# Editing a nanobody against PTS sugar transporter subunit IIB

The target is PTS sugar transporter subunit IIB from Mycoplasma.

Target sequence: MMKILLACSAGMSTSLLERSLNEHMKENGITGLAEAHDSGKAKQIFEDFDIVLLGPQVKFMLRDFQKLVGDKPVAVISPADYAMARADKVFEFAKEILKGGE

Starting nanobody, numbered sequentially rather than by an antibody scheme: QVQLVESGGGSAQPGGSLRLSCAVSGSVTYIYLMGWFRQAPGKQRELVARITIRKGRTNYADSVKGRFTISRDNGWNTVYLQSNSLKPEDSAVYYCNVRAAIAEENRLIDYWGQGTQVTVSS

Co-folded model of the target and the binder:
Amino acid sequence: MMKILLACSAGMSTSLLERSLNEHMKENGITGLAEAHDSGKAKQIFEDFDIVLLGPQVKFMLRDFQKLVGDKPVAVISPADYAMARADKVFEFAKEILKGGE
Amino acid sequence: QVQLVESGGGSAQPGGSLRLSCAVSGSVTYIYLMGWFRQAPGKQRELVARITIRKGRTNYADSVKGRFTISRDNGWNTVYLQSNSLKPEDSAVYYCNVRAAIAEENRLIDYWGQGTQVTVSS
Repeated sequence: MMKILLACSAGMSTSLLERSLNEHMKENGITGLAEAHDSGKAKQIFEDFDIVLLGPQVKFMLRDFQKLVGDKPVAVISPADYAMARADKVFEFAKEILKGGE
Repeated sequence: QVQLVESGGGSAQPGGSLRLSCAVSGSVTYIYLMGWFRQAPGKQRELVARITIRKGRTNYADSVKGRFTISRDNGWNTVYLQSNSLKPEDSAVYYCNVRAAIAEENRLIDYWGQGTQVTVSS
């Protein structure tokens, strides 16, 4: 089960990308979950997830997140793929990163 | 954008040691692995050593096992190659390699340094 945390600006959502990621996994028979939360909430719940993906508007928090989460991967979603909710590209990026732990 | 700065190359006697360093700077948002390749005149570029950043897994060419050690700093923006028991066959240009993502793209890309010469006298 792949659990993806999207950390975003409050009110920006993210409903489209979150929904698109969940639909992408369902359509492809992948057991997983994507949840979008503002960056403050994400700092509280990250331990329940396998990877944290920051939206581009909170990219400035990258170092802070990396220090907080330790060995858990934290990466930034490109502005283009975020804006267009390209779930296939975002999911593949997350999968590629998680594969590197092996 | 992404810059790789290599240092530590130079000349050595057989049996000597050199320590190569490669510092990564610029717009990198995630580093997947770091490593060293080398290329001697008339030969293809070959892997020397590689380390994944998340798990610290290492991979070495057979020709350097037991003599070379790859490591990284805690901030994982610098990779080192400790090259012991050097042989004339180790003479080559050594290239730093980093597989990483930048903020503009959701994919891992290979970046290469300019190379640093290692020369072991015969």

All structures and binding outcomes here come from computation, not from measurement.

## Step 1: T52E

Q: The binder's T52, in CDR2, only grazes target G100. What happens when it becomes a longer, negatively charged glutamate?

A: The change is predicted to impair binding, so the starting design remains the incumbent. The variant has no reliable modelled pose from which to read contacts. One possibility is that a larger side chain fits poorly beside the end of the target's last helix.

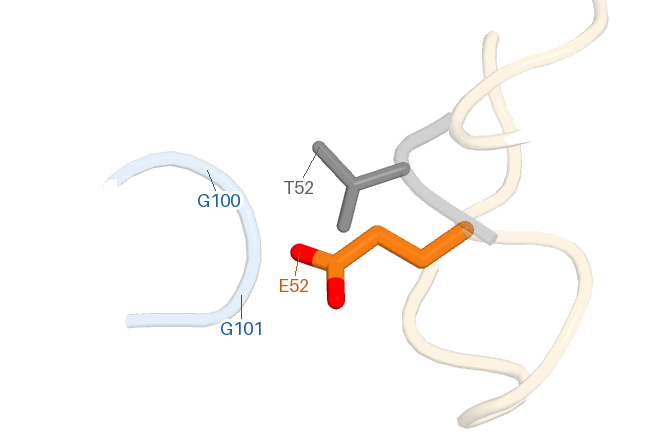
T52E is shown with the old side chain in gray, the new one in orange, and target G100 and G101 in blue. These views use one predicted model apiece and draw its polar contacts as dashes; the discussion ignores those that don't recur across predictions.

## Step 2: Y30F

Q: In CDR1, the binder's Y30 rests against target P73 and I97. How does phenylalanine, with the same ring but no hydroxyl, compare?

A: It scores below the incumbent and is set aside. Its placement on the target is uncertain. Since only the hydroxyl is removed, that group probably contributes something, although tyrosine's packing contacts do not reveal what.

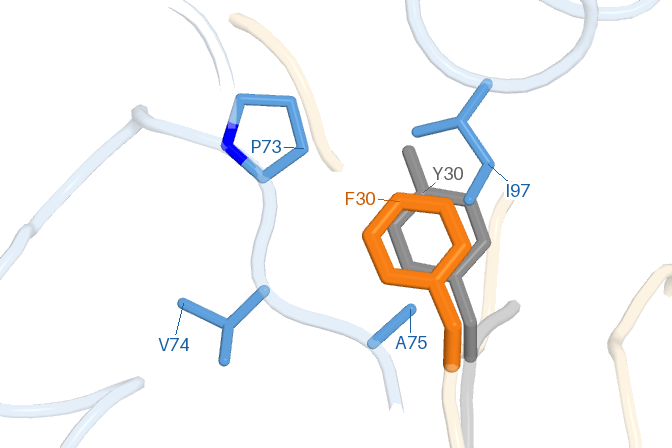
Y30F is shown with target P73, V74, A75 and I97.

## Step 3: L108R

Q: The binder's L108, in CDR3, lies against target E96. What comes of placing a positively charged arginine beside this glutamate?

A: Predicted affinity decreases, and leucine stays. The modelled complex is too uncertain to show whether a salt bridge forms. Leucine may suit the nonpolar stem of E96, a fit that an opposite charge need not make up for.

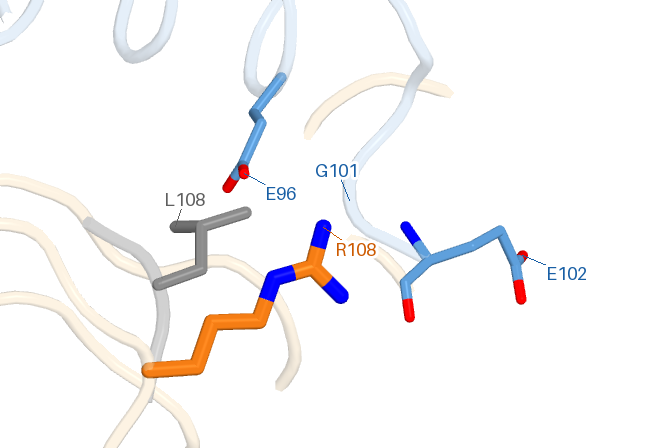
L108R appears alongside target E96, G101 and E102.

## Step 4: T52H

Q: The binder's T52 has only marginal contact with target G100. How does a histidine ring fare at this CDR2 position?

A: It underperforms the incumbent in silico, so threonine is kept. No dependable pose emerges. Histidine and glutamate differ in charge but are both larger than threonine and lack its branch near the backbone, suggesting that size or shape matters.

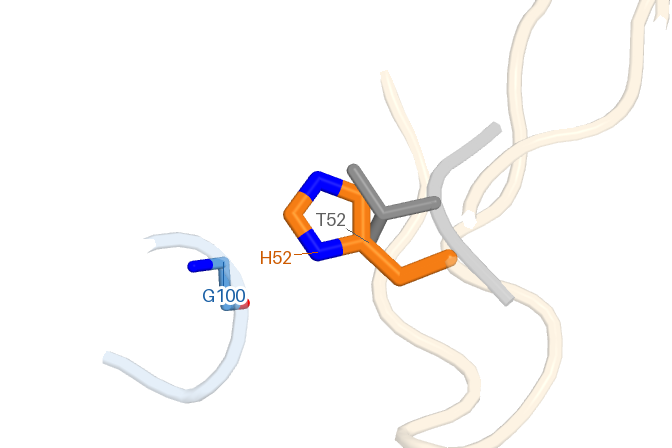
T52H is drawn next to target G100.

## Step 5: Y30N

Q: Asparagine is polar and much smaller than tyrosine. What if it replaces the binder's Y30, which contacts target P73 and I97?

A: The result is a large predicted loss, and Y30 remains. The variant cannot be placed with confidence. Phenylalanine's milder loss suggests that the ring matters, plausibly as a broad surface for the nonpolar proline and isoleucine.

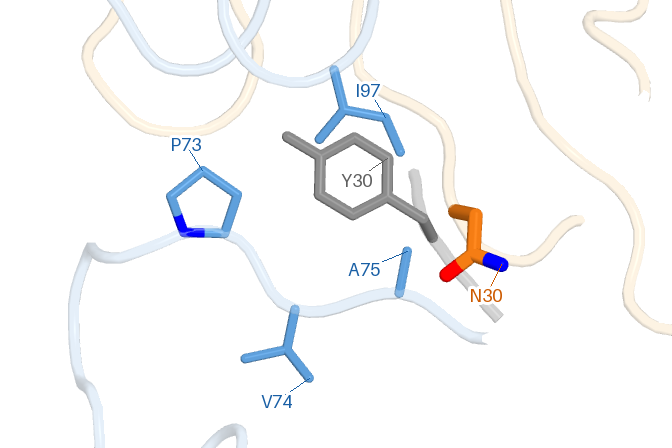
Y30N is seen with target P73, V74, A75 and I97.

## Step 6: R107A

Q: The binder's R107, in CDR3, just brushes target F93 and E96. What does trimming it to alanine do?

A: Binding is predicted to weaken, so arginine stays. There is no trustworthy pose, and the faint original contacts do not explain the loss. Arginine might support the shape of CDR3 or attract E96 from a distance.

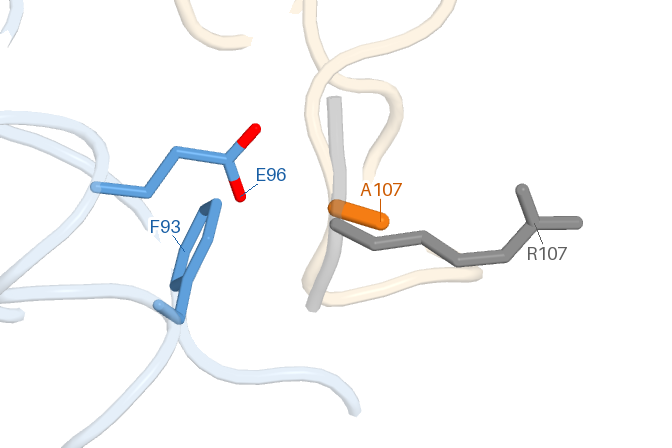
R107A is shown near target F93 and E96.

## Step 7: R54H

Q: In CDR2, the binder's R54 leans on P73 in a target loop. How does a shorter, mostly neutral histidine compare?

A: The variant scores below the incumbent and is dropped. Its contacts are unresolved. Arginine's reach, its positive charge or both may be useful here, and this change cannot separate them.

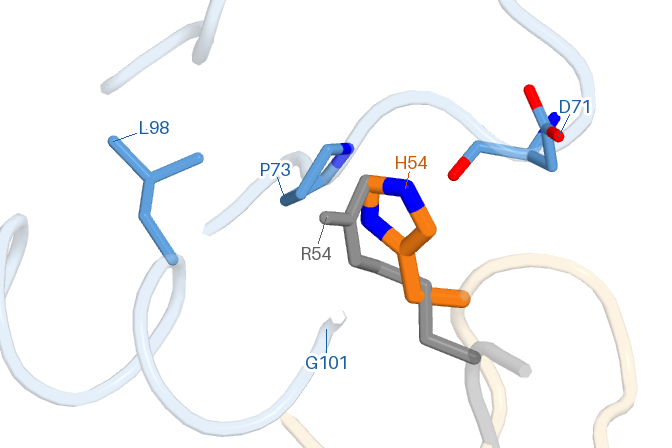
R54H is drawn with target D71, P73, L98 and G101.

## Step 8: N106S

Q: The binder's N106, in CDR3, sits against target I77, S78, D81 and F93, and hydrogen bonds to D81 and the S78 backbone. What happens with the smaller serine?

A: Predicted affinity increases greatly, and the N106S design becomes the incumbent. S106 retains those hydrogen bonds and the F93 contact, while adding a hydrogen bond to the S78 side chain. Elsewhere, binder V28 gains a backbone hydrogen bond with target R63, and binder Y32 now meets target I97. The compact hydroxyl side chain likely satisfies this polar site while letting CDR1 settle more closely.

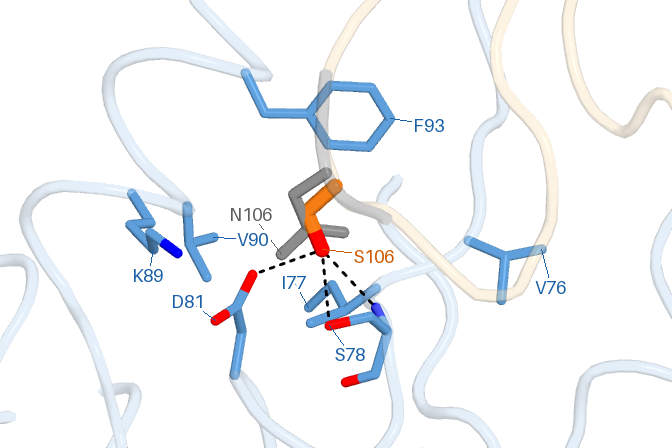
N106S is shown among target residues including I77, S78, D81 and F93.

## Step 9: L33Y

Q: The binder's L33, in CDR1, makes no consistent contact with the target. What is the effect of a tyrosine here?

A: The change is predicted to improve binding, so the incumbent now carries L33Y/N106S. Y33 has no lasting target contact either, but contacts shift in the binder's CDR2. Its R54 now also lies against target G100 and G101, while its K55 trades contact with target G101 for a backbone hydrogen bond with target D71. The effect therefore seems indirect, perhaps through the way tyrosine supports the neighboring loop.

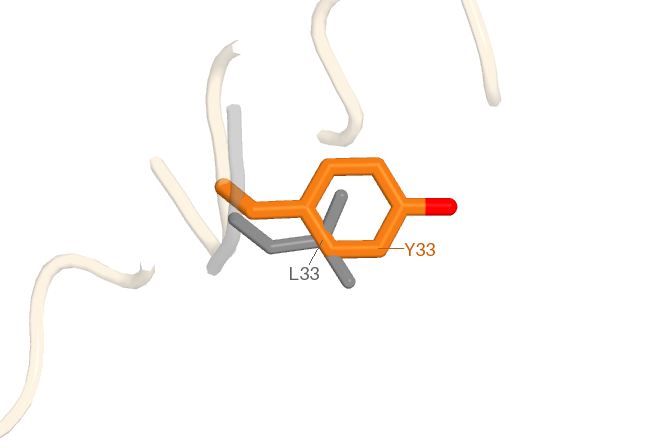
L33Y is shown with no target residue close enough to be drawn.

## Step 10: S106L

Q: The binder's S106 hydrogen bonds to target S78 and D81 and touches F93. How does a larger, hydrophobic leucine do in this mixed setting?

A: It scores far below the incumbent, which keeps serine. The prediction settles on no convincing arrangement. Leucine's side chain cannot form hydrogen bonds, and its bulk probably crowds the target's polar groups.

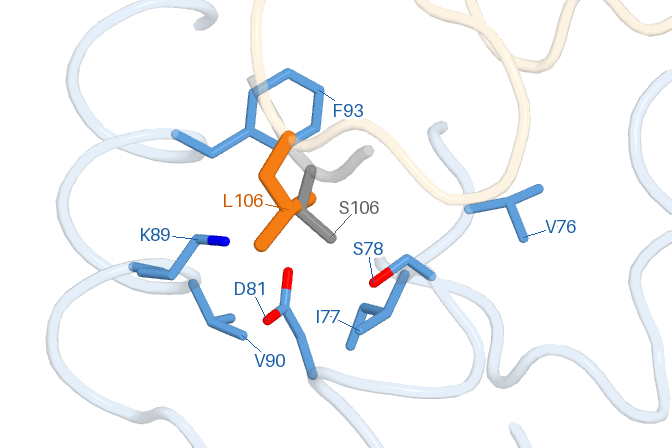
S106L appears among target residues including I77, S78, D81 and F93.

## Step 11: Y30K

Q: In the incumbent, binder Y30 covers target P73, A75 and I97. What does a flexible, positively charged lysine do in its place?

A: Predicted affinity decreases sharply, and tyrosine is retained. Lysine's contacts cannot be read reliably. Both nonaromatic replacements bring large losses, which supports the idea that this nonpolar patch prefers a flat ring.

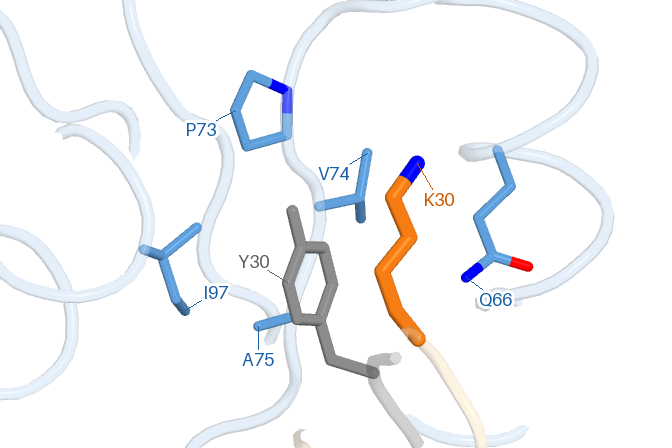
Y30K is drawn with target Q66, P73, V74, A75 and I97.

## Step 12: S106A

Q: The binder's S106 touches target F93 and hydrogen bonds to S78 and D81. Alanine is also small but lacks the hydroxyl, so how does it compare?

A: It underperforms by a wide margin in silico, and S106 stays. A106 fits against target I77, S78 and F93 but makes none of serine's hydrogen bonds. Backbone hydrogen bonds from binder T29 to target Q66 and from binder K55 to target D71 also disappear, as does the contact of binder R54 with target G100. Small size alone thus seems insufficient, and the hydroxyl may help position the whole interface.

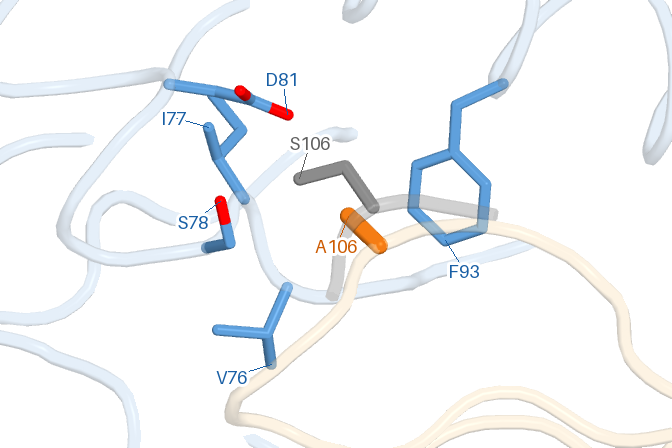
S106A is shown with target V76, I77, S78, D81 and F93.

## Step 13: A101W

Q: The binder's A101, in CDR3, touches F93 on the target's last helix. What happens when tryptophan's large ring system faces that phenylalanine?

A: The change is predicted to impair binding severely, so alanine remains. No credible pose results. Aromatic rings can stack well given room, but alanine's methyl group may already fill the available space.

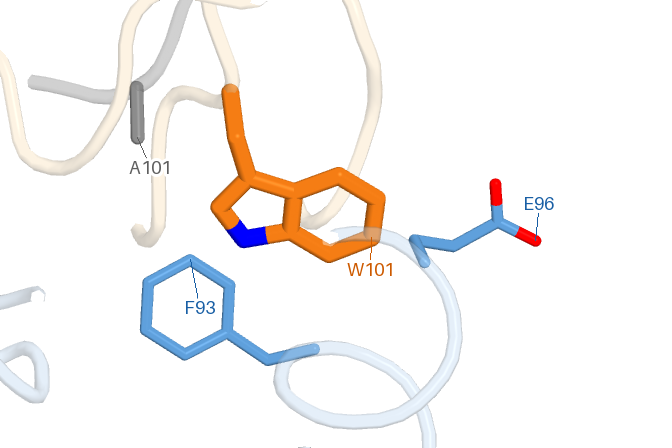
A101W is seen beside target F93 and E96.

## Step 14: L108R

Q: With L33Y/N106S in place, binder L108 contacts both E96 and I97 of the target. How does arginine fare in this background?

A: This time the predicted loss is large, and leucine again stays. The binding geometry is once more uncertain. A charged side chain may be a poor substitute for leucine against the hydrophobic I97, even with E96 nearby.

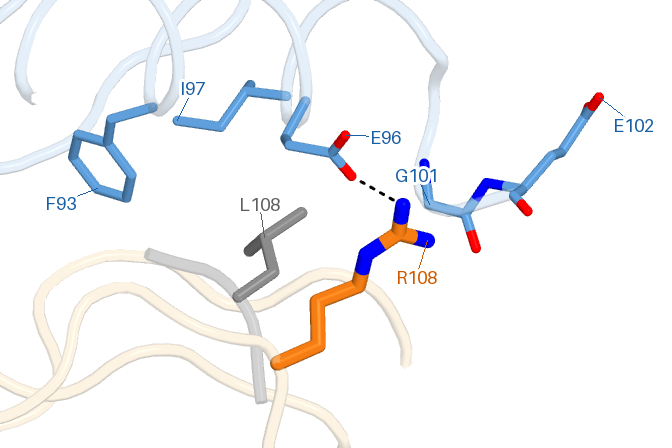
L108R is drawn with target F93, E96, I97, G101 and E102.

## Step 15: T29F

Q: In CDR1, the binder's T29 nestles against target L62 and V76 and has a backbone hydrogen bond with Q66. What does phenylalanine do beside these hydrophobic neighbors?

A: It scores far below the incumbent and is not kept. Its position on the target is poorly defined. The likely difficulty is size, since a space between helix and strand that accepts threonine may not hold a phenyl ring.

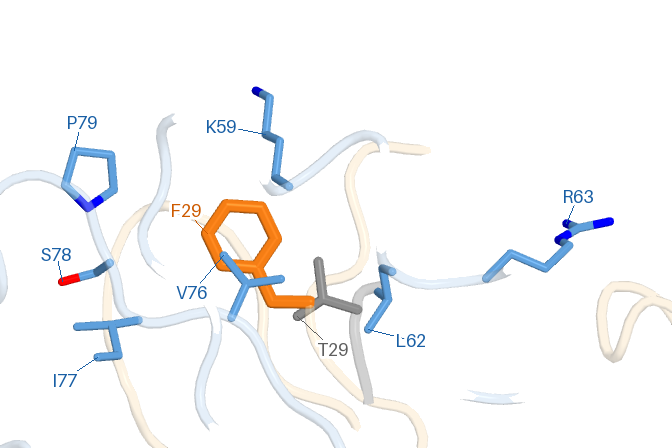
T29F is shown among target residues including K59, L62, R63 and V76.

## Step 16: A103S

Q: The binder's A103, in CDR3, lightly skims target K59, I77, S78 and P79. What does adding a hydroxyl, by changing it to serine, do?

A: Predicted binding is essentially unchanged, and the incumbent keeps alanine. S103 contacts target K59 and hydrogen bonds to it. That bond may merely replace ones both groups would make with water, leaving little net benefit.

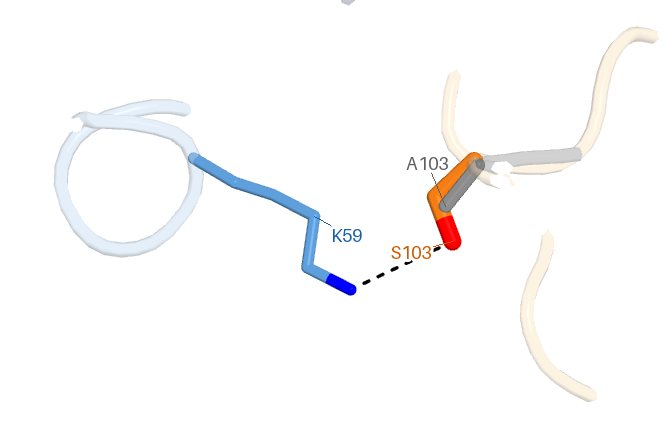
A103S appears next to target K59.

## Step 17: L108Y

Q: The binder's L108 rests on target E96 and I97. How does tyrosine, uncharged and aromatic, perform there?

A: It brings a large predicted loss, leaving the incumbent as it is. The model offers no firm picture of its contacts. Arginine and tyrosine are both longer and more polar than leucine, so the site probably prefers a compact aliphatic group.

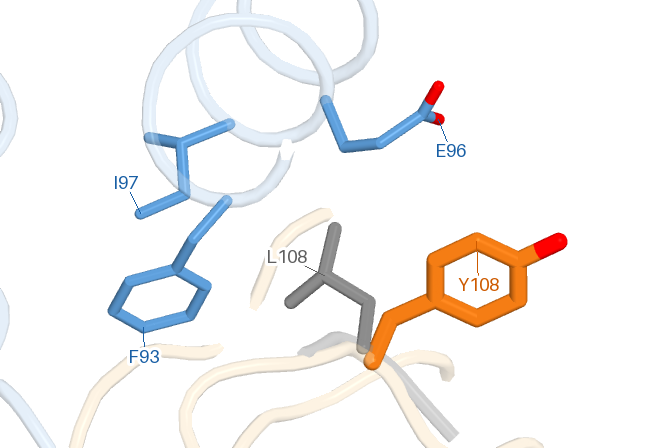
L108Y is shown with target F93, E96 and I97.

## The final design: L33Y/N106S

The best design overall carries L33Y/N106S. It far outperforms the starting nanobody in silico, and its interface is predicted with confidence.

Final sequence: QVQLVESGGGSAQPGGSLRLSCAVSGSVTYIYYMGWFRQAPGKQRELVARITIRKGRTNYADSVKGRFTISRDNGWNTVYLQSNSLKPEDSAVYYCNVRAAIAEESRLIDYWGQGTQVTVSS

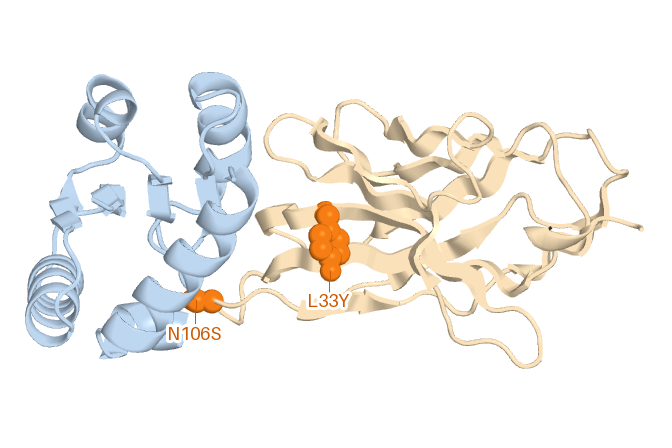
The final complex shows the target in pale blue and the binder in pale orange, with the changed side chains Y33 and S106 as orange spheres.

## What this target wants from a binder

The predictions most clearly favor a small hydrogen-bonding side chain at binder position 106, facing target S78 and D81 beside F93. Serine scores far above asparagine, leucine and alanine. At binder position 30 they favor an aromatic ring over target P73, A75 and I97, with tyrosine ahead of phenylalanine.

Modest side chains are preferred at other packing sites: binder T29 against target L62 and V76, binder A101 against target F93, and binder L108 against target E96 and I97. The binder's T52, R54 and R107 also score above their tested replacements, and its Y33 appears to help indirectly. Position 103 accepts alanine or serine.

The final model also has a salt bridge from binder R99 to target E96, and hydrogen bonds from binder Y32 and R54 to the backbones of target G100 and L98, respectively. Binder V28, T29 and K55 add backbone hydrogen bonds with target R63, Q66 and D71. No step isolates the worth of these bonds.

The predictions argue against adding bulk at binder positions 29, 52, 101 and 108, losing the ring at 30, or removing the hydroxyl at 106. A nearby opposite charge or aromatic partner is not enough reason to install a large side chain against this target.